# Substitutions in a minibinder against RsfS

The target is the ribosomal silencing factor RsfS, or possibly one domain of it, from an unclassified member of Candidatus Margulisiibacteriota.

Target sequence: MLKTEELIEIITNEAEALKANEIEVYDVSKQSNIVDYFIICSGTSNVHVESIANRISDKLREVHEKVSLDGTKSSKWIVIDVGPVMVHVMGVEERSKYNLEQIWKNSSIIYH

Starting binder sequence: SNVRARLMMAAMMLTQEVAEEEGEVEAEIESAEVDEEADRGTLELRVNDVLYRITVEGGELTVEIIRDDSAQ

This is the structural model for those sequences.
Amino acid sequence: MLKTEELIEIITNEAEALKANEIEVYDVSKQSNIVDYFIICSGTSNVHVESIANRISDKLREVHEKVSLDGTKSSKWIVIDVGPVMVHVMGVEERSKYNLEQIWKNSSIIYH
Amino acid sequence: SNVRARLMMAAMMLTQEVAEEEGEVEAEIESAEVDEEADRGTLELRVNDVLYRITVEGGELTVEIIRDDSAQ
Repeated sequence: MLKTEELIEIITNEAEALKANEIEVYDVSKQSNIVDYFIICSGTSNVHVESIANRISDKLREVHEKVSLDGTKSSKWIVIDVGPVMVHVMGVEERSKYNLEQIWKNSSIIYH
Repeated sequence: SNVRARLMMAAMMLTQEVAEEEGEVEAEIESAEVDEEADRGTLELRVNDVLYRITVEGGELTVEIIRDDSAQ
């Protein structure tokens, strides 16, 4: 099982490789007891969102991490659950509509 | 696993719904309990002065207000 920092590095590298937009990592361990980190990024279309999410999940499975996905039916907003890390891959409209700053105001942003 | 994802999506959606009605809001997850074997989870989300409980069970999502301090 990889360290959380290694998970974050893998996830952000794969998202960057597929040119995901606005990749942000939030340390939410002080605001949440079910995840430690939130990673959020955007795709420009449902196909792009799906591609980003699949690449991330495939890479994580290659390194023997358990992952589960939700939201692949519409692929407007896909969530990848990797235990201590939760990844939100969102369409641009969904990213703009659901203002994550409301929930995570007091978290630390550790990636640009 | 899907329970955690559904709870977090619902929390984000609920926060936005309140923000659309009230403008800028403060939100905080106060607790969460997940039973993966039972496919059930609950998350308590405070949005401003209202405490909500979001429940996912058997593919169903419910939201209820469990405390409303806004009417003090």

Every structure and binding effect described here is computed rather than measured.

## Trial 1: R4A

Problem: Binder R4, in the first helix, forms a salt bridge with target D81 and hydrogen bonds to the backbone of target I34 and G83. Is R4A predicted to weaken binding relative to the starting design?

Solution: Yes, predicted binding is weaker. A4 only grazes target I34, D81 and M86, although binder S1 gains a backbone hydrogen bond to D81. A methyl group has neither arginine's charge nor its hydrogen bond donors, which probably explains the loss. The starting design remains the current lead.

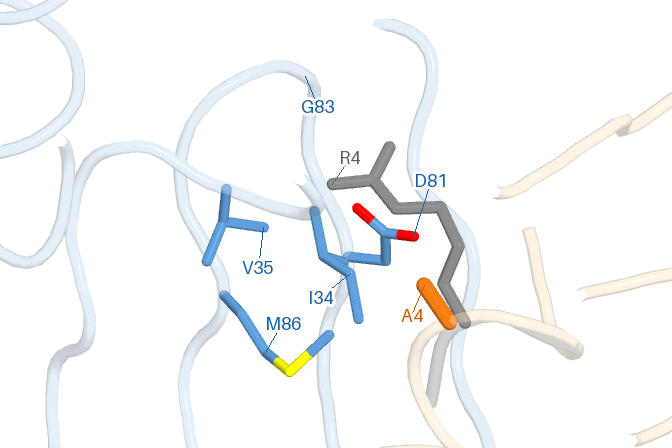
R4A near target I34, D81 and G83, with the old side chain in gray, the new one in orange and target residues in blue. Dashes in these pictures mark polar contacts in a single prediction; some don't hold up in repeat predictions, and the text doesn't count them.

## Trial 2: T15M

Problem: Binder T15, farther along the first helix, rests against target I103. How does the T15M variant stack up against the current lead on predicted binding?

Solution: Roughly level, so it is not kept. M15 reaches target W104 as well as I103, and new hydrogen bonds appear elsewhere, but binder M8 loses touch with W104. The gains and the loss may cancel.

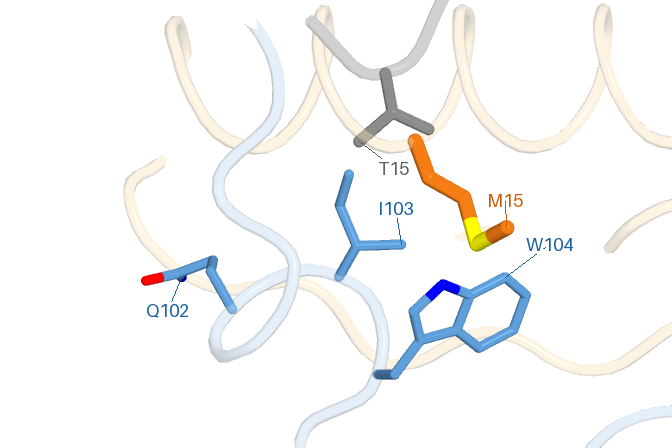
T15M beside target Q102, I103 and W104.

## Trial 3: R4Q

Problem: R4Q puts a neutral amide in place of the binder arginine that engages target D81 and the I34 and G83 backbone. Would the models have the target held more firmly than by the current lead?

Solution: No, less firmly, and R4 stays. Q4 hydrogen bonds to target D81 and lies against I34 and M86, but the salt bridge and the bonds to the target backbone are gone. A neutral hydrogen bond seems a poor replacement for that network.

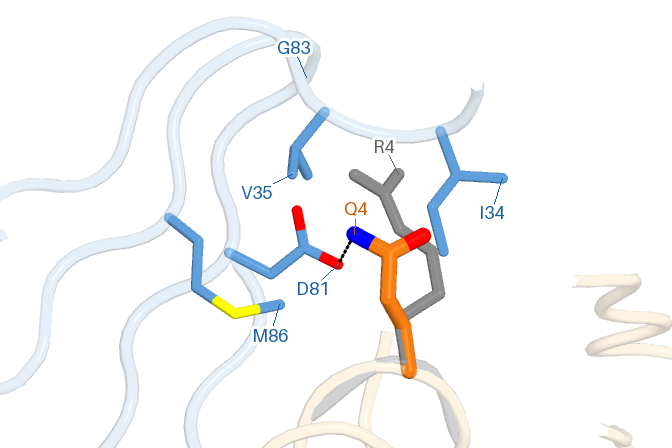
R4Q with target I34, D81, G83 and M86.

## Trial 4: R4T

Problem: R4T gives the binder a short, branched side chain where arginine reaches target I34, D81 and G83. Is it predicted to be affinity-enhancing, affinity-reducing or affinity-neutral?

Solution: Affinity-reducing in the prediction, so it is dropped. T4 touches only target I34. Alanine, glutamine and threonine all fall short here, suggesting that the site favors a long, positively charged side chain.

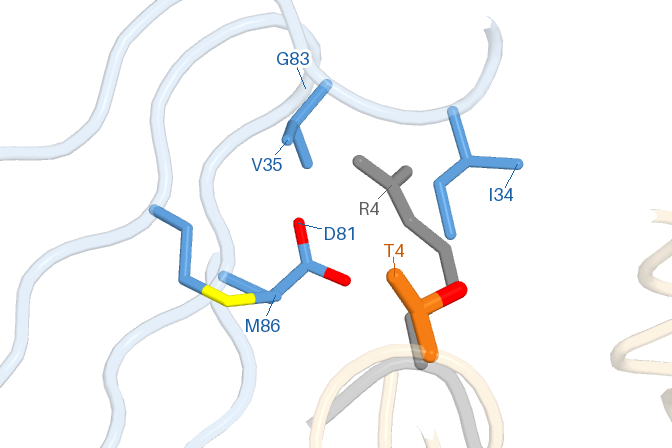
R4T with target I34, V35, D81 and G83.

## Trial 5: M8L

Problem: Binder M8, in the first helix, sits among target I34, F38, M86 and W104. Does M8L damage predicted binding?

Solution: It doesn't; predicted binding is stable, and the current lead is unchanged. L8 keeps target I34, M86 and W104 and trades F38 for V35. This nonpolar patch appears to accept either hydrophobic side chain, as the two are similar in size.

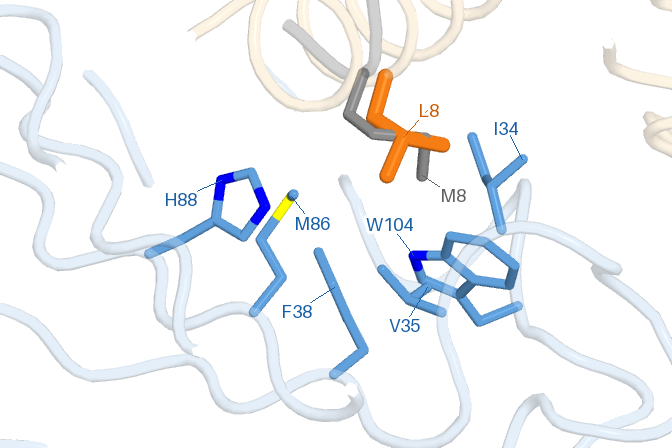
M8L among target I34, V35, F38, M86 and W104.

## Trial 6: M9K

Problem: Binder M9, in the first helix, lies across target W77 and V79. Is M9K expected to make the design a weaker binder?

Solution: No, it is predicted to be a stronger one and becomes the current lead. K9 still lies across target W77 and V79, and it adds a salt bridge with D70 and a hydrogen bond to the W77 backbone. Lysine probably suits this spot because its hydrocarbon stem covers the nonpolar surface while its charged tip finds polar partners.

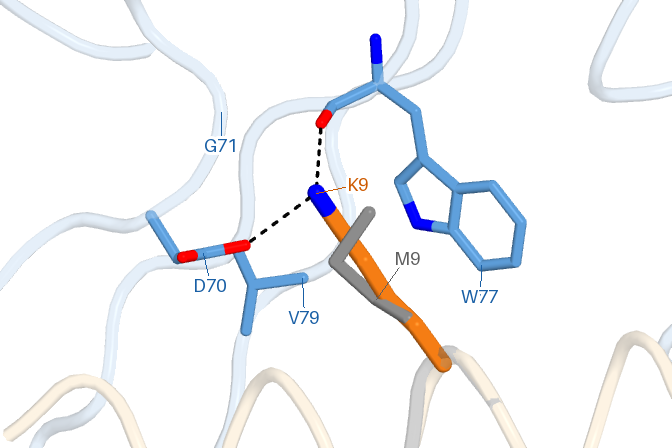
M9K beside target D70, W77 and V79.

## Trial 7: K9A

Problem: Binder K9 pairs with target D70, bonds to the W77 backbone and covers W77 and V79. How does the K9A variant compare with the current lead on predicted binding?

Solution: Far behind it, so K9 stays. A9 retains only a contact with target W77, and a new hydrogen bond from binder N2 to target D70 does not make up the difference. Losing both the charged tip and most of the stem is the likely cause.

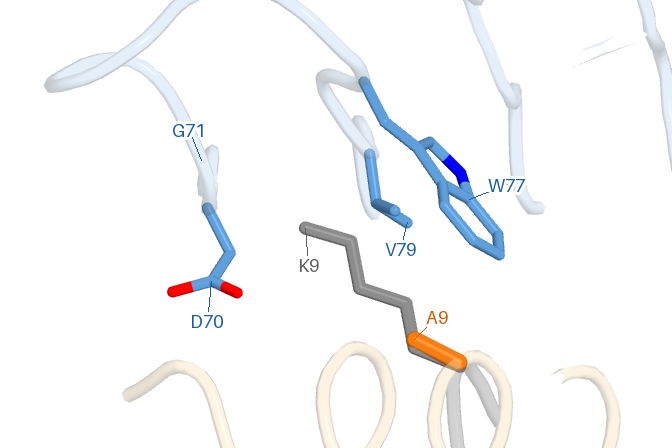
K9A with target D70, G71, W77 and V79.

## Trial 8: R4Y and A19P

Problem: R4Y replaces the binder arginine that engages target I34, D81, G83 and M86. A19P alters a binder loop residue that just brushes target Q102. Is this pair predicted to grip the target more firmly than the current lead does?

Solution: No, far less firmly, and both are discarded. The models cannot place this variant reliably, so its new contacts are unknown. Losing R4 is a plausible cause given the earlier trials, but the proline may also contribute.

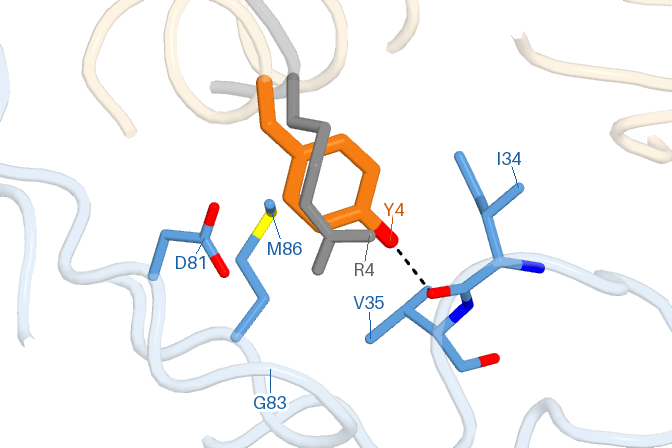
R4Y near target I34, D81, G83 and M86.

## Trial 9: S1R and A32F

Problem: Binder S1, at the N-terminus, skims target S68 and D81, while binder A32, in the first strand, rests on target I34. Are S1R and A32F together predicted to enhance affinity, reduce it or leave it alone?

Solution: They are predicted to reduce it and are not kept. R1 finds no lasting partner, and F32 only glances off target N33 and I34. Binder I29 loses its backbone bond to target Q31, and binder V25 and E26 lose target K105. The bulky ring may disturb the strand, although neither substitution is tested alone.

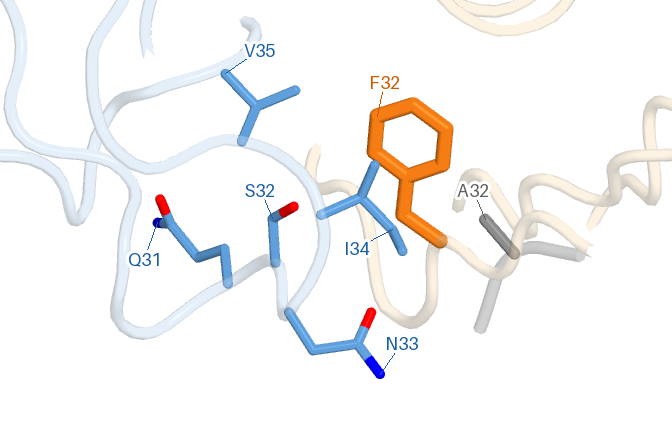
A32F alongside target Q31, S32, N33 and I34.

## Trial 10: K9A and A32F

Problem: K9A removes the binder lysine that meets target D70, W77 and V79, and A32F enlarges the binder residue resting on target I34. Does the combination harm predicted binding?

Solution: It does; predicted binding suffers badly, and the pair is rejected. No dependable bound arrangement emerges. K9A alone already causes a large drop, so this result says little about A32F.

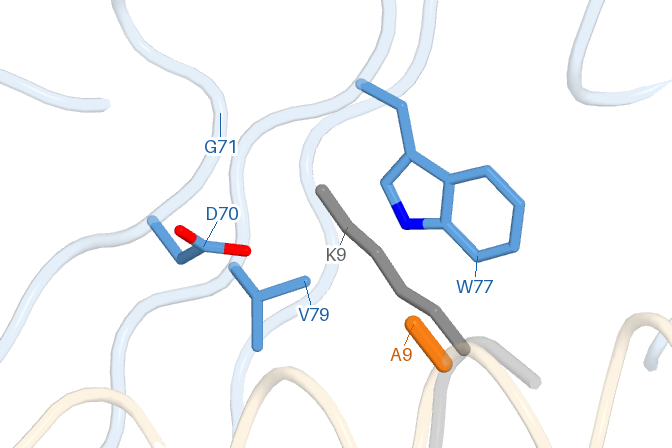
K9A near target D70, W77 and V79.

## Trial 11: A32S

Problem: A32S adds a hydroxyl to the binder alanine that sits against target I34. Does it make the design a weaker binder in the models?

Solution: No, predicted binding is about the same, and A32 is retained. S32 gives up the target I34 contact and hydrogen bonds to N33. A small side chain seems to fit here whether it is polar or not.

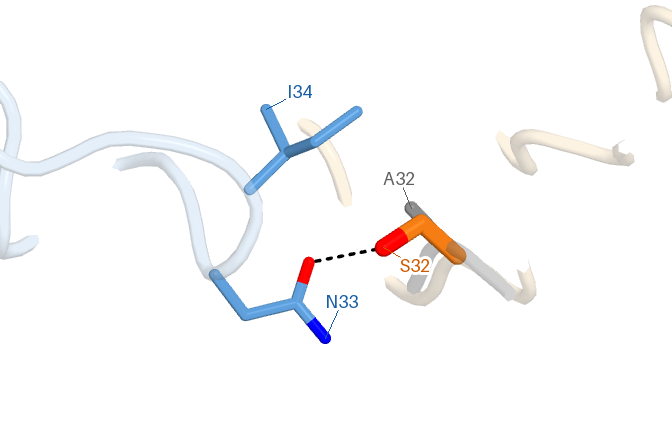
A32S next to target N33 and I34.

## Trial 12: R4Y and E26Q

Problem: R4Y takes away the binder arginine at target I34, D81, G83 and M86. E26Q neutralizes a binder loop residue that touches target K105. Where does this variant stand against the current lead on predicted binding?

Solution: Far behind it, with no trustworthy placement on the target, so neither is kept. Both variants carrying R4Y behave this way, which casts suspicion on the uncharged, bulky tyrosine, though it is never tested alone.

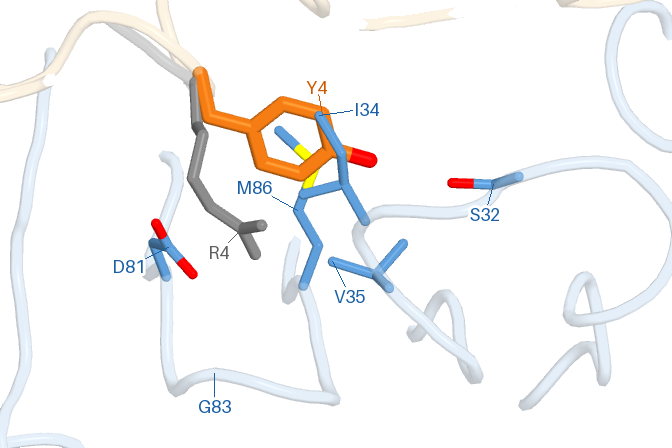
R4Y with target S32, I34, D81, G83 and M86.

## Trial 13: K9L and M13F

Problem: Binder K9 reaches target D70, W77 and V79, and binder M13, a helical turn away, touches target W77 and Y98. Would K9L with M13F be expected to hold the target more firmly than the current lead?

Solution: No, predicted binding is far less firm, and both are set aside. L9 and F13 keep the nonpolar contacts of their predecessors, but the salt bridge to target D70 and the bond to the W77 backbone vanish. That fits the apparent value of lysine's charged tip, although M13F could share the blame.

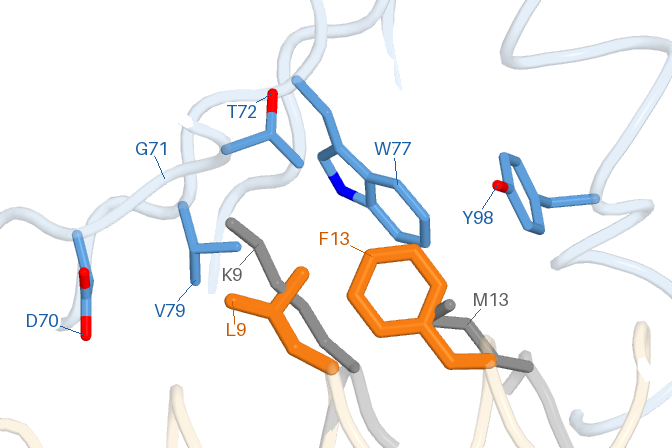
K9L and M13F with target D70, W77, V79 and Y98.

## Trial 14: A5P and E20P

Problem: Binder A5, near the start of the first helix, touches target D70 and V79. Binder E20, in a loop, has no persistent target contact. Do A5P and E20P together count as affinity-enhancing, affinity-reducing or affinity-neutral in the prediction?

Solution: Affinity-enhancing, as predicted by the models, and the variant becomes the current lead. P5 spreads over target S68, L69, D70, V79 and D81, while P20 stays clear of the target. The binder's first strand also gains backbone bonds to target Q31 and N33. Proline is often tolerated in a helix's first turn and can stiffen a loop, so better packing, greater rigidity or both may be responsible. Neither substitution can take the credit alone.

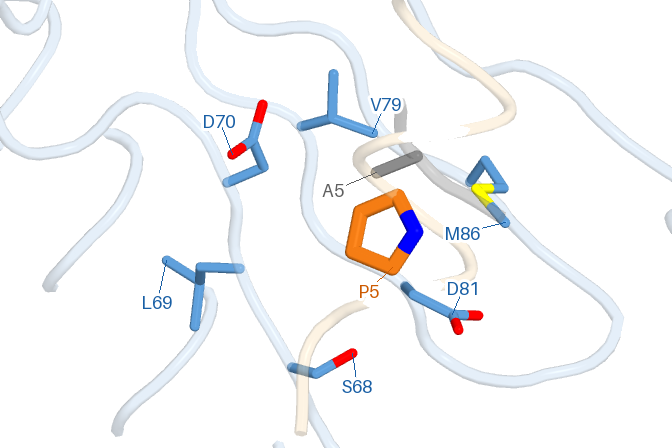
A5P against target S68, L69, D70, V79 and D81.

## Trial 15: I29L

Problem: Binder I29, in the first strand, makes backbone hydrogen bonds with target Q31 and N33 and nestles against S32, I34 and W104. Is I29L damaging to predicted binding?

Solution: It isn't; predicted binding improves, giving a new current lead. L29 has the same partners, while binder L43 gains target I34 and binder R4 loses target M86. The contacts do not clearly explain the improvement, though leucine's different branching may fit the surface better.

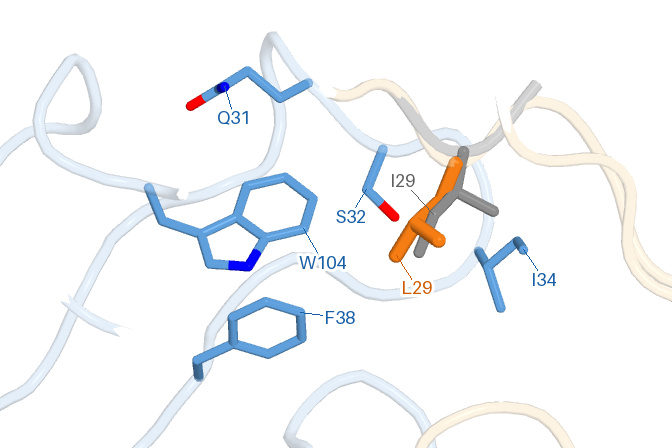
I29L among target Q31, S32, I34, F38 and W104.

## Trial 16: Q16F

Problem: Binder Q16, late in the first helix, leans on target Y98. Is Q16F predicted to weaken binding?

Solution: No, predicted binding is essentially unchanged, and Q16 stays. F16 touches target K97 as well as Y98, but the extra surface appears to add little.

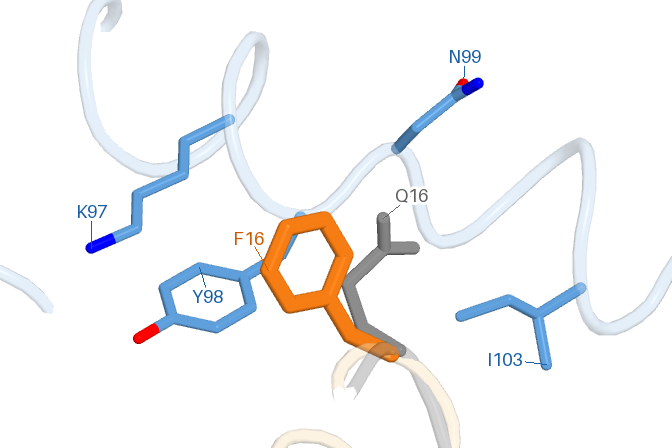
Q16F beside target K97, Y98 and N99.

## Trial 17: Q16A

Problem: Q16A trims the binder glutamine at target Y98 to a methyl group. How does this variant measure up to the current lead on predicted binding?

Solution: Roughly level, so it is not adopted. A16 still touches target Y98. Since small, polar and aromatic side chains fare alike, the choice at this position probably matters little.

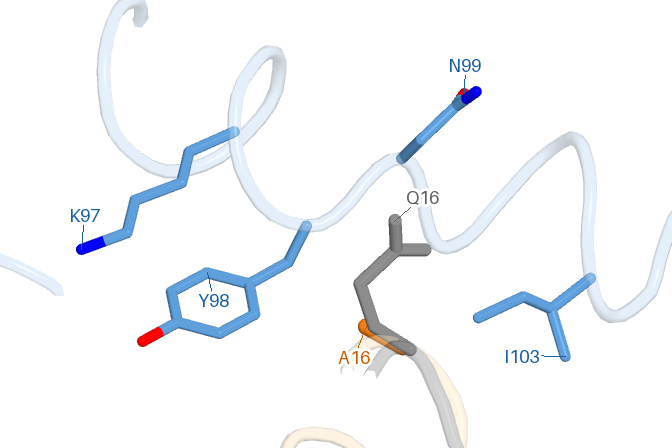
Q16A beside target K97, Y98 and I103.

## Trial 18: S1N and A27V

Problem: Binder S1 lightly touches target S68. Binder A27, in the first strand, makes a backbone hydrogen bond to target Q31 and rests on W104. Are S1N and A27V together expected to bind the target more firmly than the current lead?

Solution: No, about as firmly, and they are not kept. N1 stays marginal. V27 contacts target I103 and W104 but lacks the bond to Q31, which binder E28 also stops touching. The added nonpolar contact may simply offset these losses.

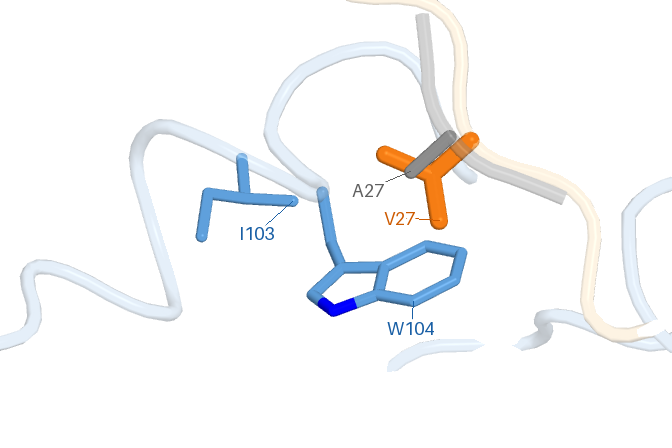
A27V against target I103 and W104.

## The final design

The best design overall comes from trial 15. It carries A5P, M9K, E20P and I29L, is predicted to bind far better than the starting design, and has a confidently modelled interface.

Final binder sequence: SNVRPRLMKAAMMLTQEVAPEEGEVEAELESAEVDEEADRGTLELRVNDVLYRITVEGGELTVEIIRDDSAQ

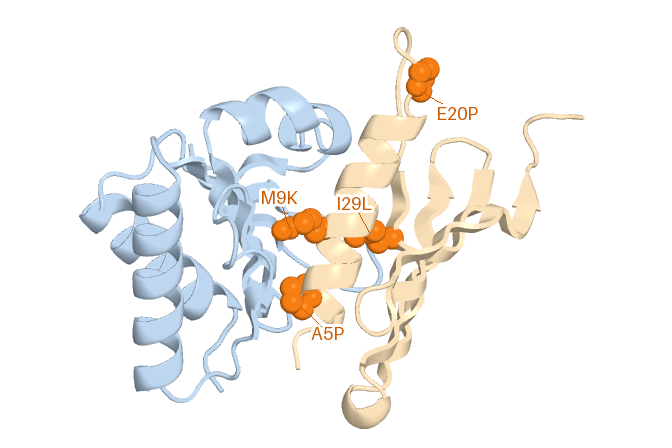
The whole final complex, with the target in pale blue, the binder in pale orange and side chains that differ from the start as orange spheres.

## What this target wants from a binder

The predictions favor two long, positively charged side chains on the binder's first helix: arginine at position 4 for target D81 and the G83 backbone, and lysine at position 9 for target D70, W77 and V79.

Around these, they favor hydrophobic coverage. Methionine or leucine serves at binder position 8, near target M86. Binder M12 meets target F38, W77, L100 and W104, and binder M13 meets W77 and Y98, although neither is varied alone. Prolines at binder positions 5 and 20 are favored as a pair.

On the binder's first strand, the favored design makes backbone hydrogen bonds with target Q31 and N33, with leucine at position 29 against target I34 and W104 and a small residue at position 32. Binder positions 15 and 16 tolerate the substitutions tried without gaining from them.

Above all, the predictions argue against shortening or neutralizing binder R4 or K9. Less certainly, they also disfavor a bulky ring at binder position 32.